# Editing a nanobody against a PaaI family thioesterase

The target is a PaaI family thioesterase: MSADIIPKGFKAFPHQEGYMALNGPYYLKDLGDGNFEYGFPSDDRHTNPNGVLHGGALFSFADSFLGHMIVTATGRHCATVTVTTEFVASAQAGSWIEGTAEIKKLTGRMAFINAEVSCKGELMLAVTGVFRLFGDV

The starting nanobody, numbered sequentially and not by an antibody scheme: EVQLVESGGGLVQPGGSLRLSCAASDYTLSKGFNGWYRQAPGKGREFVAAIFIDGDTDYADSVKGRFTISRDNSKNTVYLQMNSLRAEDTAVYYCAALDFESGGKWYWGQGTQVTVSS

Backbone model:
């Protein structure tokens, strides 16, 4: 059921360990220009007590794909410093949830990145993230 | 219009060296993030090397110690020195720039073929 809603061209993240394994699987589509589309098929695991998608599940999805984009672009591991979001809409379980992101600035140690999470073209989360970048230790 | 042009690819024997160049026009490379990426047949495009706006660098584990990225701001050119080449380094190599002043727009070269075979 949920796998049937995955759009054409999406592939599972290659490494889904830890917390991502609990909330996933998450999917990506490489657009070939440095950009990606992200998504996951939502289900009852992602709901709050009112039966709509939990803000924390959506937030965790966004944090994960922001990290993916930064690592893929820079080759550096990263850690979340700040992720700020406005929760502007809700959706029901069983929907395909979409994510997009844009790197706004990179320094040698920090990434500044924006994202949106949406469902069927309707904005759900507006996200701003700051990530610390690590070179080899 | 912004253009990135790679050169320096070719056929080389295992253990050999090549130096790739990426010259930019209508864009100043030192104002953004620059990287080299590669795509082998049937594979996705993968990260190779990066040079950050402050001059710091990083590399994929598979090339660390063998490849060196550098930038010559006077020539508006980014280089990839590739030493100790192996068959698994065979790919099309792409230069890219991420322009922060355009809201994070990527610019890509057309690619240059590197073939490592005996």
């Amino acid at each position: 059921m949920s796998a049937d809603i995955i759009p054409k061209g999406f592939k599972a993240f290659p490494h889904q360990e830890g917390y991502m394994a609990l909330n996933g699987p998450y999917y990506l589509k490489d657009l070939g220009d440095g950009n990606f589309e992200y998504g996951f098929p939502s289900d009852d695991r992602h709901t709050n007590p009112n039966g709509v998608l939990h803000g924390g599940a959506l937030f965790s999805f966004a944090d994960s794909f922001l990290g993916h984009m930064i690592v893929t672009a820079t080759g550096r591991h990263c850690a979340t410093v700040t992720v700020t979001t406005e929760f502007v809409a809700s959706a029901q379980a069983g929907s395909w949830i979409e994510g997009t992101a844009e790197i706004k600035k990179l320094t040698g140690r920090m990434a500044f990145i924006n994202a949106e999470v949406s469902c069927k073209g309707e904005l759900m989360l507006a996200v701003t993230g700051v990530f610390r970048l690590f070179g080899d230790v | 219009e912004v253009q990135l042009v790679e050169s320096g690819g070719g056929l080389v024997q295992p253990g050999g060296s090549l130096r790739l160049s990426c010259a930019a026009s209508d864009y100043t490379l030192s104002k953004g993030f620059n990287g080299w990426y590669r795509q082998a047949p049937g594979k996705g495009r993968e990260f190779v090397a990066a040079i950050f706006i402050d001059g710091d660098t990083d590399y994929a584990d598979s090339v660390k110690g063998r490849f060196t990225i550098s930038r010559d701001n006077s020539k508006n050119t980014v280089y990839l020195q590739m030493n100790s080449l192996r068959a698994e380094d065979t790919a099309v190599y792409y230069c890219a720039a991420l322009d922060f002043e355009s809201g994070g727009k990527w610019y890509w070269g057309q690619g240059t073929q590197v073939t490592v075979s005996s």

All structures and binding outcomes here are computed predictions, not measurements.

## Candidate 1: threonine 57 to isoleucine and glycine 104 to serine

Binder Thr57, in CDR2, makes a backbone hydrogen bond to target Arg76, while Gly104, in CDR3, grazes target Ile103. Evaluated together, the edits are predicted to help binding.

Ile57 only brushes Arg76, but Ser104 rests against target Glu102 and hydrogen-bonds to the backbone of Ile103, which binder Phe100 now also contacts. The serine may anchor CDR3, although neither edit is tested alone. Both enter the parent, the best design so far, on which the next candidate is built.

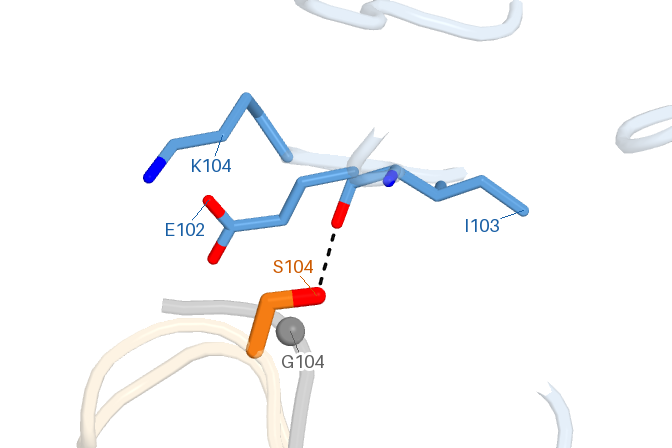
Glycine 104 to serine, with the old residue in gray, the new in orange, and target Glu102, Ile103 and Lys104 in blue. Each close-up shows one of several predicted models, with close polar atoms joined by dashes; the discussion ignores those that don't recur across predictions.

## Candidate 2: phenylalanine 52 to glutamine

Binder Phe52, in CDR2, lies against target Thr74, Arg76, Gly108 and Leu133. With glutamine here, the binder's predicted hold loosens greatly.

The candidate cannot be placed reliably on the target. A flexible, polar amide probably cannot replace a broad ring that bridges separate stretches of the target chain. The parent keeps Phe52.

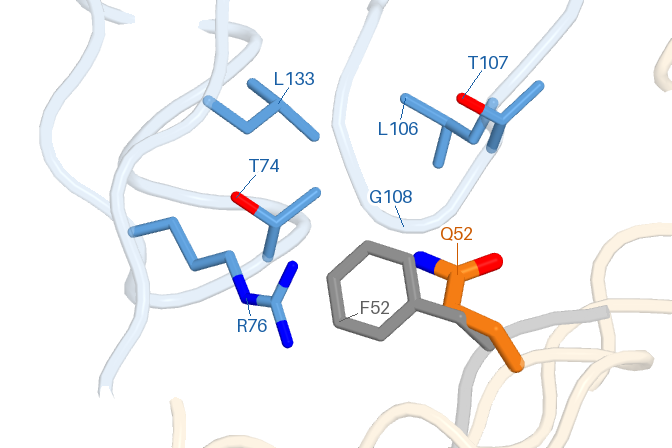
Phenylalanine 52 to glutamine, overlaid on the parent's pose, with target Thr74, Arg76, Leu106, Thr107, Gly108 and Leu133.

## Candidate 3: phenylalanine 33 to leucine

Binder Phe33, in CDR1, contacts Ala73 and Thr74 on a target helix and Leu106 on a target strand. The leucine variant is predicted to be a weaker binder than the parent.

Its placement is too uncertain to assign contacts. Leucine is still hydrophobic, which suggests that the size or flatness of the ring matters. The edit is dropped.

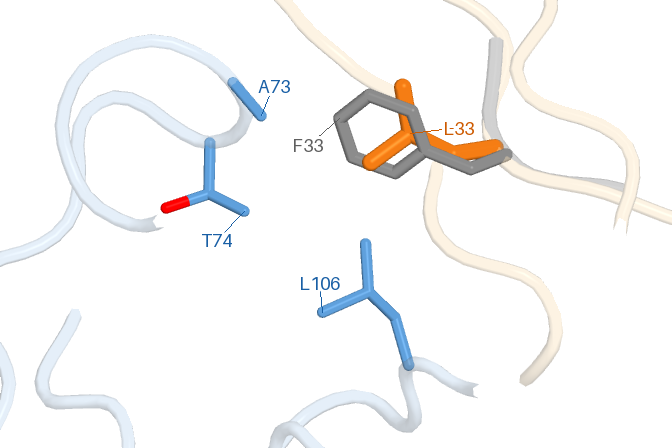
Phenylalanine 33 to leucine, with target Ala73, Thr74 and Leu106.

## Candidate 4: phenylalanine 33 to valine

This edit replaces the same binder ring, which spans target Ala73, Thr74 and Leu106. When binding is computed, valine hurts it severely.

Again no dependable pose emerges. Valine is shorter than leucine and presumably leaves more of the space between helix and strand empty. Phe33 stays.

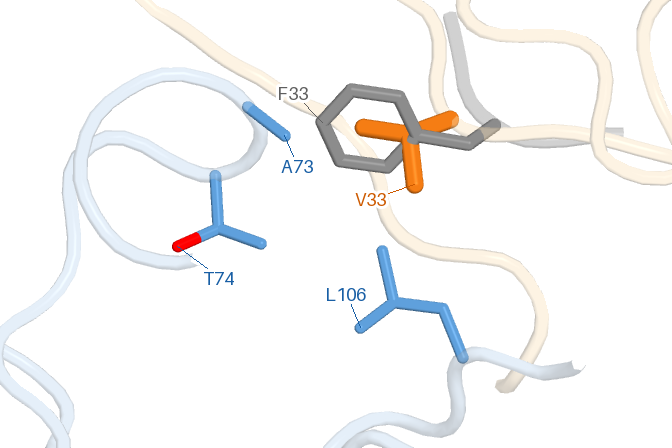
Phenylalanine 33 to valine, with target Ala73, Thr74 and Leu106.

## Candidate 5: lysine 105 to arginine

Binder Lys105, in CDR3, has no lasting contact with the target. With arginine, the modelled hold is essentially unchanged.

Arginine finds no steady partner either, though elsewhere binder Asp54 now meets target Thr107. Exchanging positive side chains that do not engage the target probably matters little. The parent stands.

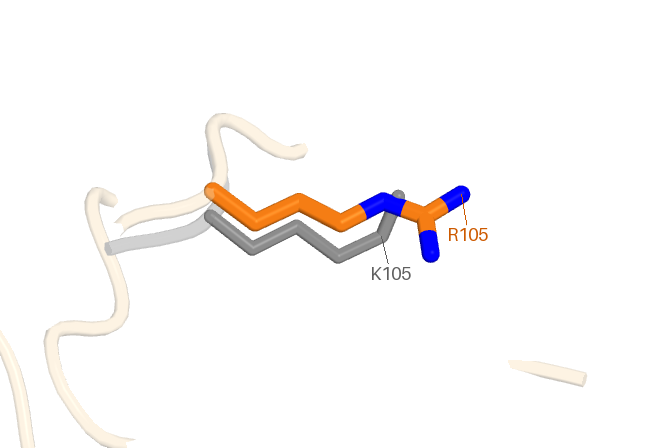
Lysine 105 to arginine, with no target residue near enough to draw.

## Candidate 6: glycine 103 to lysine

Binder Gly103, in CDR3, makes only glancing contact with target Glu102. The lysine variant is predicted to bind more strongly than the parent.

Lys103 also just skims Glu102, with no salt bridge. Elsewhere, binder Ile53 and Asp54 settle against target Thr107, and binder Asp56 against target Gly108. Binder Arg45 loses a hydrogen bond to the target Gly32 backbone, and binder Phe100 leaves target Ile103. Replacing glycine may stiffen the loop and reseat the binder, but the local contacts do not explain the gain. Lys103 is carried forward.

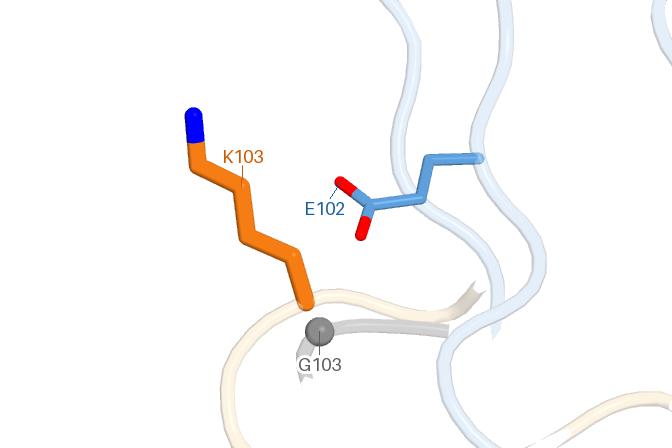
Glycine 103 to lysine, with target Glu102.

## Candidate 7: aspartate 58 to asparagine

Binder Asp58, in CDR2, lies against target Arg76 and forms a salt bridge with it. Evaluation predicts that asparagine helps binding greatly.

Asn58 gives up the salt bridge but stays against Arg76 and hydrogen-bonds to the target Thr74 backbone. Binder Ile57 gains a backbone hydrogen bond to Arg76, and binder Trp108 meets target Gly34. Unlike aspartate, asparagine can donate a hydrogen bond to a backbone carbonyl, which may outweigh the lost charge pair. It may also ease repulsion from target Asp136, which lies near Asp58 in the starting design. Asn58 joins the parent.

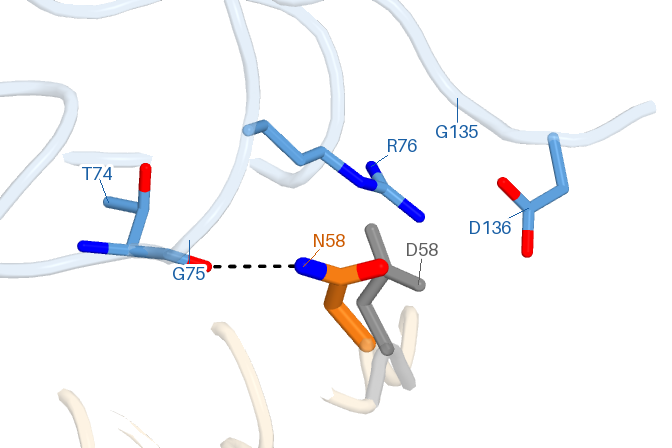
Aspartate 58 to asparagine, with target Thr74, Gly75, Arg76, Gly135 and Asp136.

## Candidate 8: asparagine 58 to serine

Binder Asn58 bonds to the target Thr74 backbone and rests on target Arg76. With serine, the expected hold is about the same.

Ser58 preserves both contacts. Its hydroxyl can also donate a hydrogen bond, supporting the idea that a small, neutral donor suits this position. The parent retains asparagine.

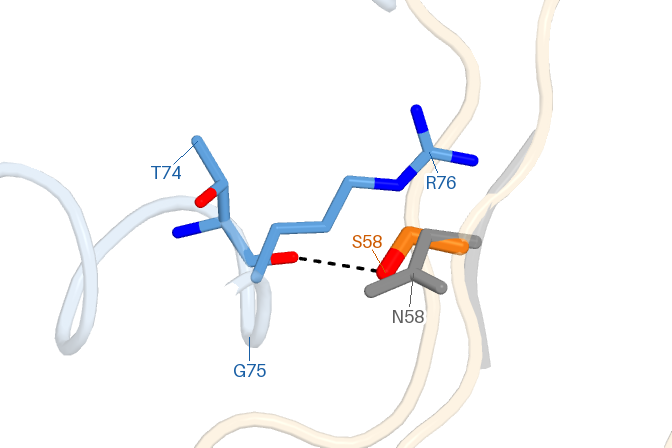
Asparagine 58 to serine, with target Thr74, Gly75 and Arg76.

## Candidate 9: phenylalanine 33 to tyrosine and aspartate 56 to leucine

Binder Phe33 covers target Ala73, Thr74 and Leu106, while Asp56, in CDR2, forms a salt bridge with target Arg76 and touches Gly108. The double variant is a weaker predicted binder than the parent.

Tyr33 still contacts Thr74 and Leu106 and now hydrogen-bonds to the Ala73 backbone. Leu56 lies against target Gly108, Arg109 and Val137, but the salt bridge disappears, as does the bond from binder Ile57 to Arg76. A poorer grip on Arg76 or the cost of burying a hydroxyl could be responsible; the pairing leaves this open. Neither edit is kept.

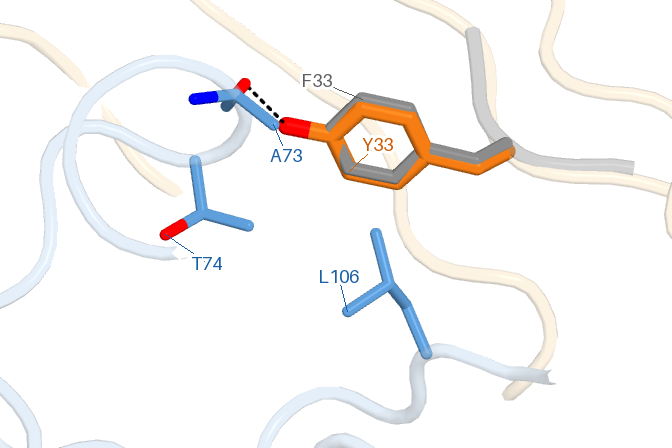
Phenylalanine 33 to tyrosine, with target Ala73, Thr74 and Leu106.

## Candidate 10: serine 102 to aspartate

Binder Ser102, in CDR3, makes a backbone hydrogen bond to target Lys104. In the computed evaluation, aspartate neither helps nor hurts appreciably.

Asp102 loses that bond and only brushes Lys104. The bond may be worth little, or loose attraction between opposite charges may offset its loss. Ser102 remains.

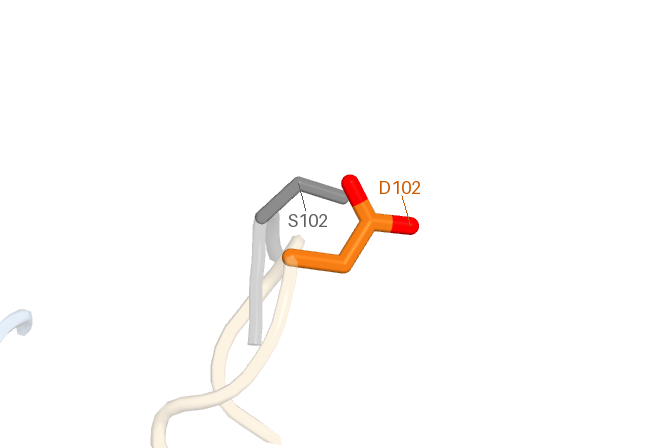
Serine 102 to aspartate, with no target residue near enough to draw.

## Candidate 11: tryptophan 106 to arginine

Binder Trp106, in CDR3, lies across target Asp33, Gly34 and Ala73 and hydrogen-bonds to the Gly34 backbone. With arginine, the predicted hold loosens sharply.

Arg106 keeps only the packing against Gly34 and forms no salt bridge with Asp33. Glycine leaves the backbone of this target loop exposed, which probably suits a broad, flat ring better than a flexible, charged chain. The edit is discarded.

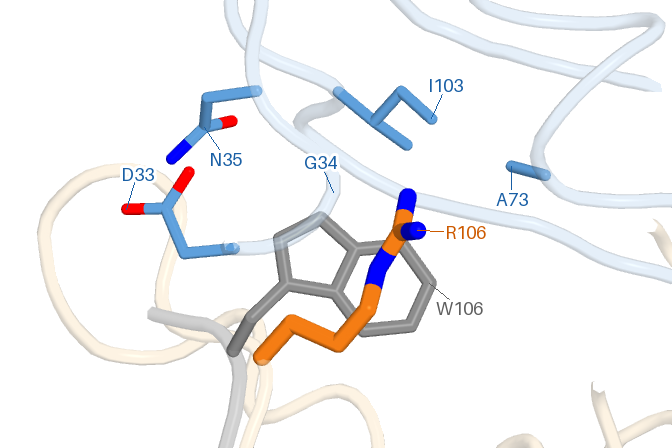
Tryptophan 106 to arginine, with target Asp33, Gly34, Asn35, Ala73 and Ile103.

## Candidate 12: aspartate 54 to threonine

Binder Asp54, in CDR2, touches target Thr107 and hydrogen-bonds to the target Gly108 backbone. The threonine variant is expected to bind more weakly than the parent.

Thr54 still meets Thr107 but lacks the hydrogen bond. Binder Ile53 also leaves Thr107, and binder Asp56 loses its salt bridge to target Arg76. Aspartate seems to hold this stretch of CDR2 in place, and it is retained.

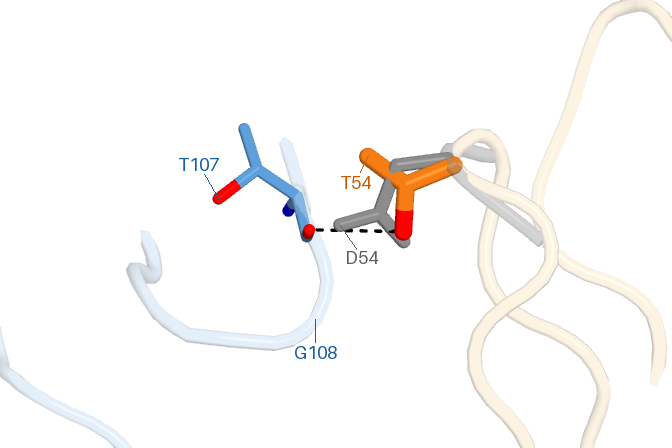
Aspartate 54 to threonine, with target Thr107 and Gly108.

## Candidate 13: tryptophan 106 to tyrosine

Binder Trp106 contacts target Asp33, Gly34 and Ala73 and bonds to the Gly34 backbone. When binding is modelled, tyrosine hurts it greatly.

Like arginine, Tyr106 merely rests on Gly34. Binder Asp54 and Asp56 also lose their packing against target Thr107 and Gly108, respectively. Aromatic character alone appears insufficient: the site probably needs the indole's breadth and its NH donor. Trp106 stays.

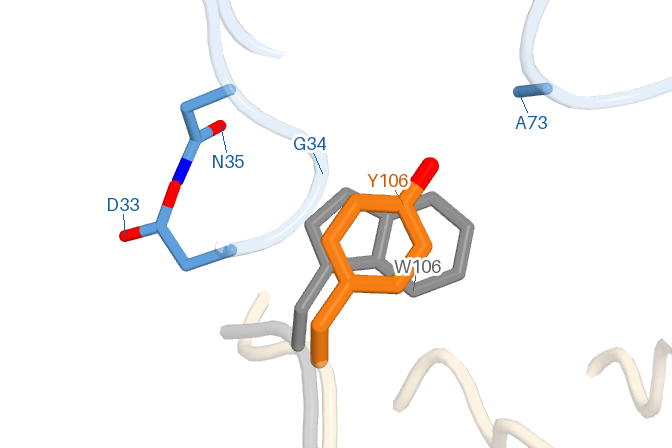
Tryptophan 106 to tyrosine, with target Asp33, Gly34, Asn35 and Ala73.

## Candidate 14: phenylalanine 52 to leucine

In the current parent, binder Phe52 reaches target Thr74, Arg76, Thr107, Gly108 and Leu133. With leucine, the computed hold becomes much looser.

Leu52 keeps only Thr107 and Gly108, and binder Ile53 slips off Thr107. Since polar glutamine and nonpolar leucine both fare poorly, the ring's reach and shape probably matter beyond its hydrophobicity. The parent is unchanged.

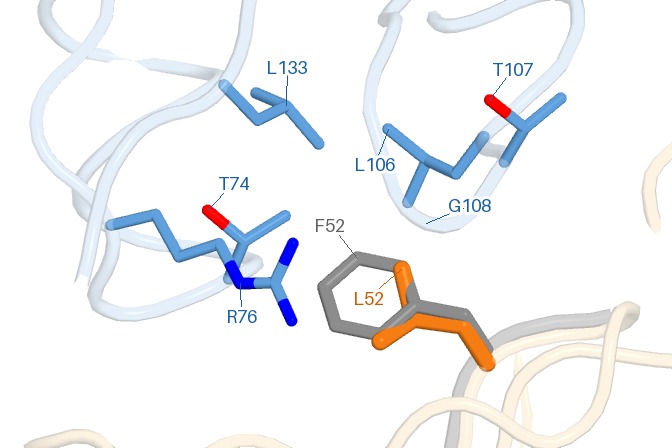
Phenylalanine 52 to leucine, with target Thr74, Arg76, Leu106, Thr107, Gly108 and Leu133.

## Candidate 15: leucine 98 to glycine

Binder Leu98, in CDR3, sits against Ile103 on a target strand. The glycine variant is predicted to be a weaker binder than the parent.

Gly98 makes no lasting contact, and the interface rearranges. Binder Phe100 trades target Lys105 for Ile103, and binder Glu101 forms a salt bridge with that lysine. Binder Ser104 loses its bond to Ile103, and binder Phe33 leaves target Thr74. The new contacts apparently do not repay the losses, and Leu98 is kept.

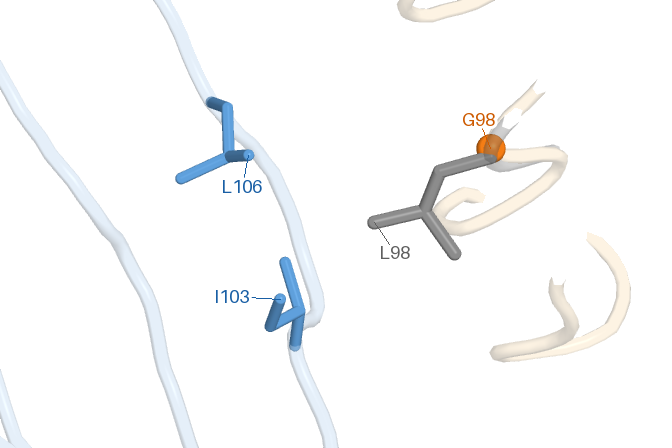
Leucine 98 to glycine, with target Ile103 and Leu106.

## Candidate 16: phenylalanine 33 to valine

This edit recurs on a parent that now carries Lys103 and Asn58, with binder Phe33 still against target Ala73, Thr74 and Leu106. Evaluated here, valine is predicted to hurt binding severely.

Val33 reaches only Leu106. Binder Phe52 loses target Arg76 and Leu133, and binder Ile53 loses target Thr107. New contacts from binder Asn58 to Arg76 and binder Phe100 to target Ile103 do not compensate. Phe33 may therefore also help seat CDR2, and it remains.

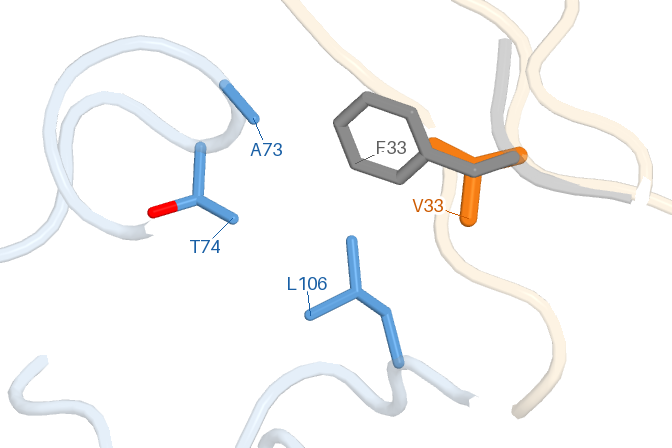
Phenylalanine 33 to valine, beside target Ala73, Thr74 and Leu106.

## Candidate 17: leucine 98 to tryptophan

Binder Leu98 makes a hydrophobic contact with target Ile103. With tryptophan, the modelled hold loosens greatly.

Trp98 still touches Ile103, while binder Phe100 loses target Lys104. That modest change hardly explains so large a drop, though the bulky ring may crowd CDR3. Together with the glycine result, it suggests a space of intermediate size. The edit is dropped.

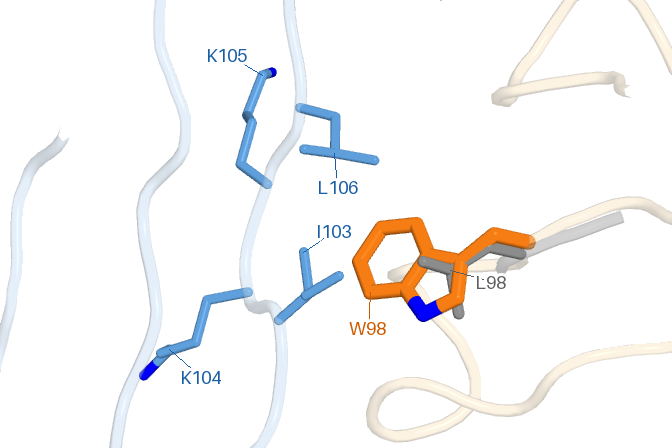
Leucine 98 to tryptophan, with target Ile103, Lys104, Lys105 and Leu106.

## Candidate 18: aspartate 54 to asparagine

Binder Asp54 rests on target Thr107 and bonds to the target Gly108 backbone. The asparagine variant is predicted to bind far more weakly than the parent.

Asn54 only grazes those residues. As with threonine, binder Ile53 leaves Thr107 and binder Asp56 loses its salt bridge to target Arg76. Asparagine nearly matches aspartate in shape, so the charged carboxylate, a strong acceptor for a backbone NH, is probably what matters. Asp54 stays.

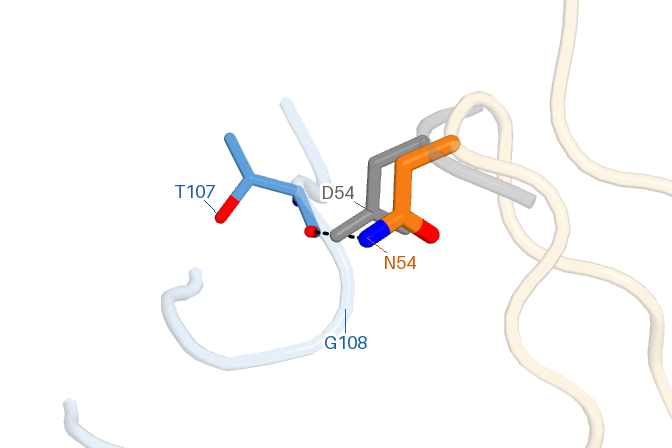
Aspartate 54 to asparagine, with target Thr107 and Gly108.

## The final design and what the target wants

The best design is candidate 7: EVQLVESGGGLVQPGGSLRLSCAASDYTLSKGFNGWYRQAPGKGREFVAAIFIDGDINYADSVKGRFTISRDNSKNTVYLQMNSLRAEDTAVYYCAALDFESKSKWYWGQGTQVTVSS

It carries threonine 57 to isoleucine, aspartate 58 to asparagine, glycine 103 to lysine and glycine 104 to serine. Its predicted binding is far better than that of the starting nanobody, and its interface is modelled with confidence.

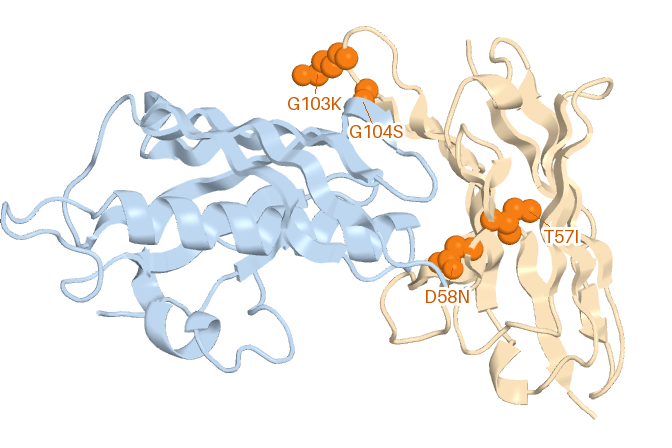
The final complex, with the target in pale blue, the binder in pale orange and side chains that differ from the start as orange spheres.

The predictions favor an aromatic core on the binder: Phe33 against target Ala73, Thr74 and Leu106, Phe52 reaching from target Thr74 and Arg76 to Leu133, and Trp106 over the target loop at Asp33 and Gly34. Beside them, they favor a medium-sized hydrophobic residue, Leu98, against target Ile103.

Around this core, they favor hydrogen bonds to the target backbone: binder Asp54 to Gly108, and a neutral donor at binder position 58, asparagine or serine, to Thr74. Binder Lys103 is preferred to glycine for uncertain reasons. Binder Ser104, Ile57 and the salt-bridging Asp56 are supported only by paired edits, while positions 102 and 105 tolerate the substitutions tried. Framework residues Tyr37, Phe47, Lys64 and Trp108 also contact the target, but their importance is untested.

The predictions disfavor shrinking the aromatic core, emptying or overfilling binder position 98, and removing the charge at position 54. Charge has to be judged site by site, since aspartate to asparagine brings a large predicted gain at binder position 58 and a large predicted loss at position 54.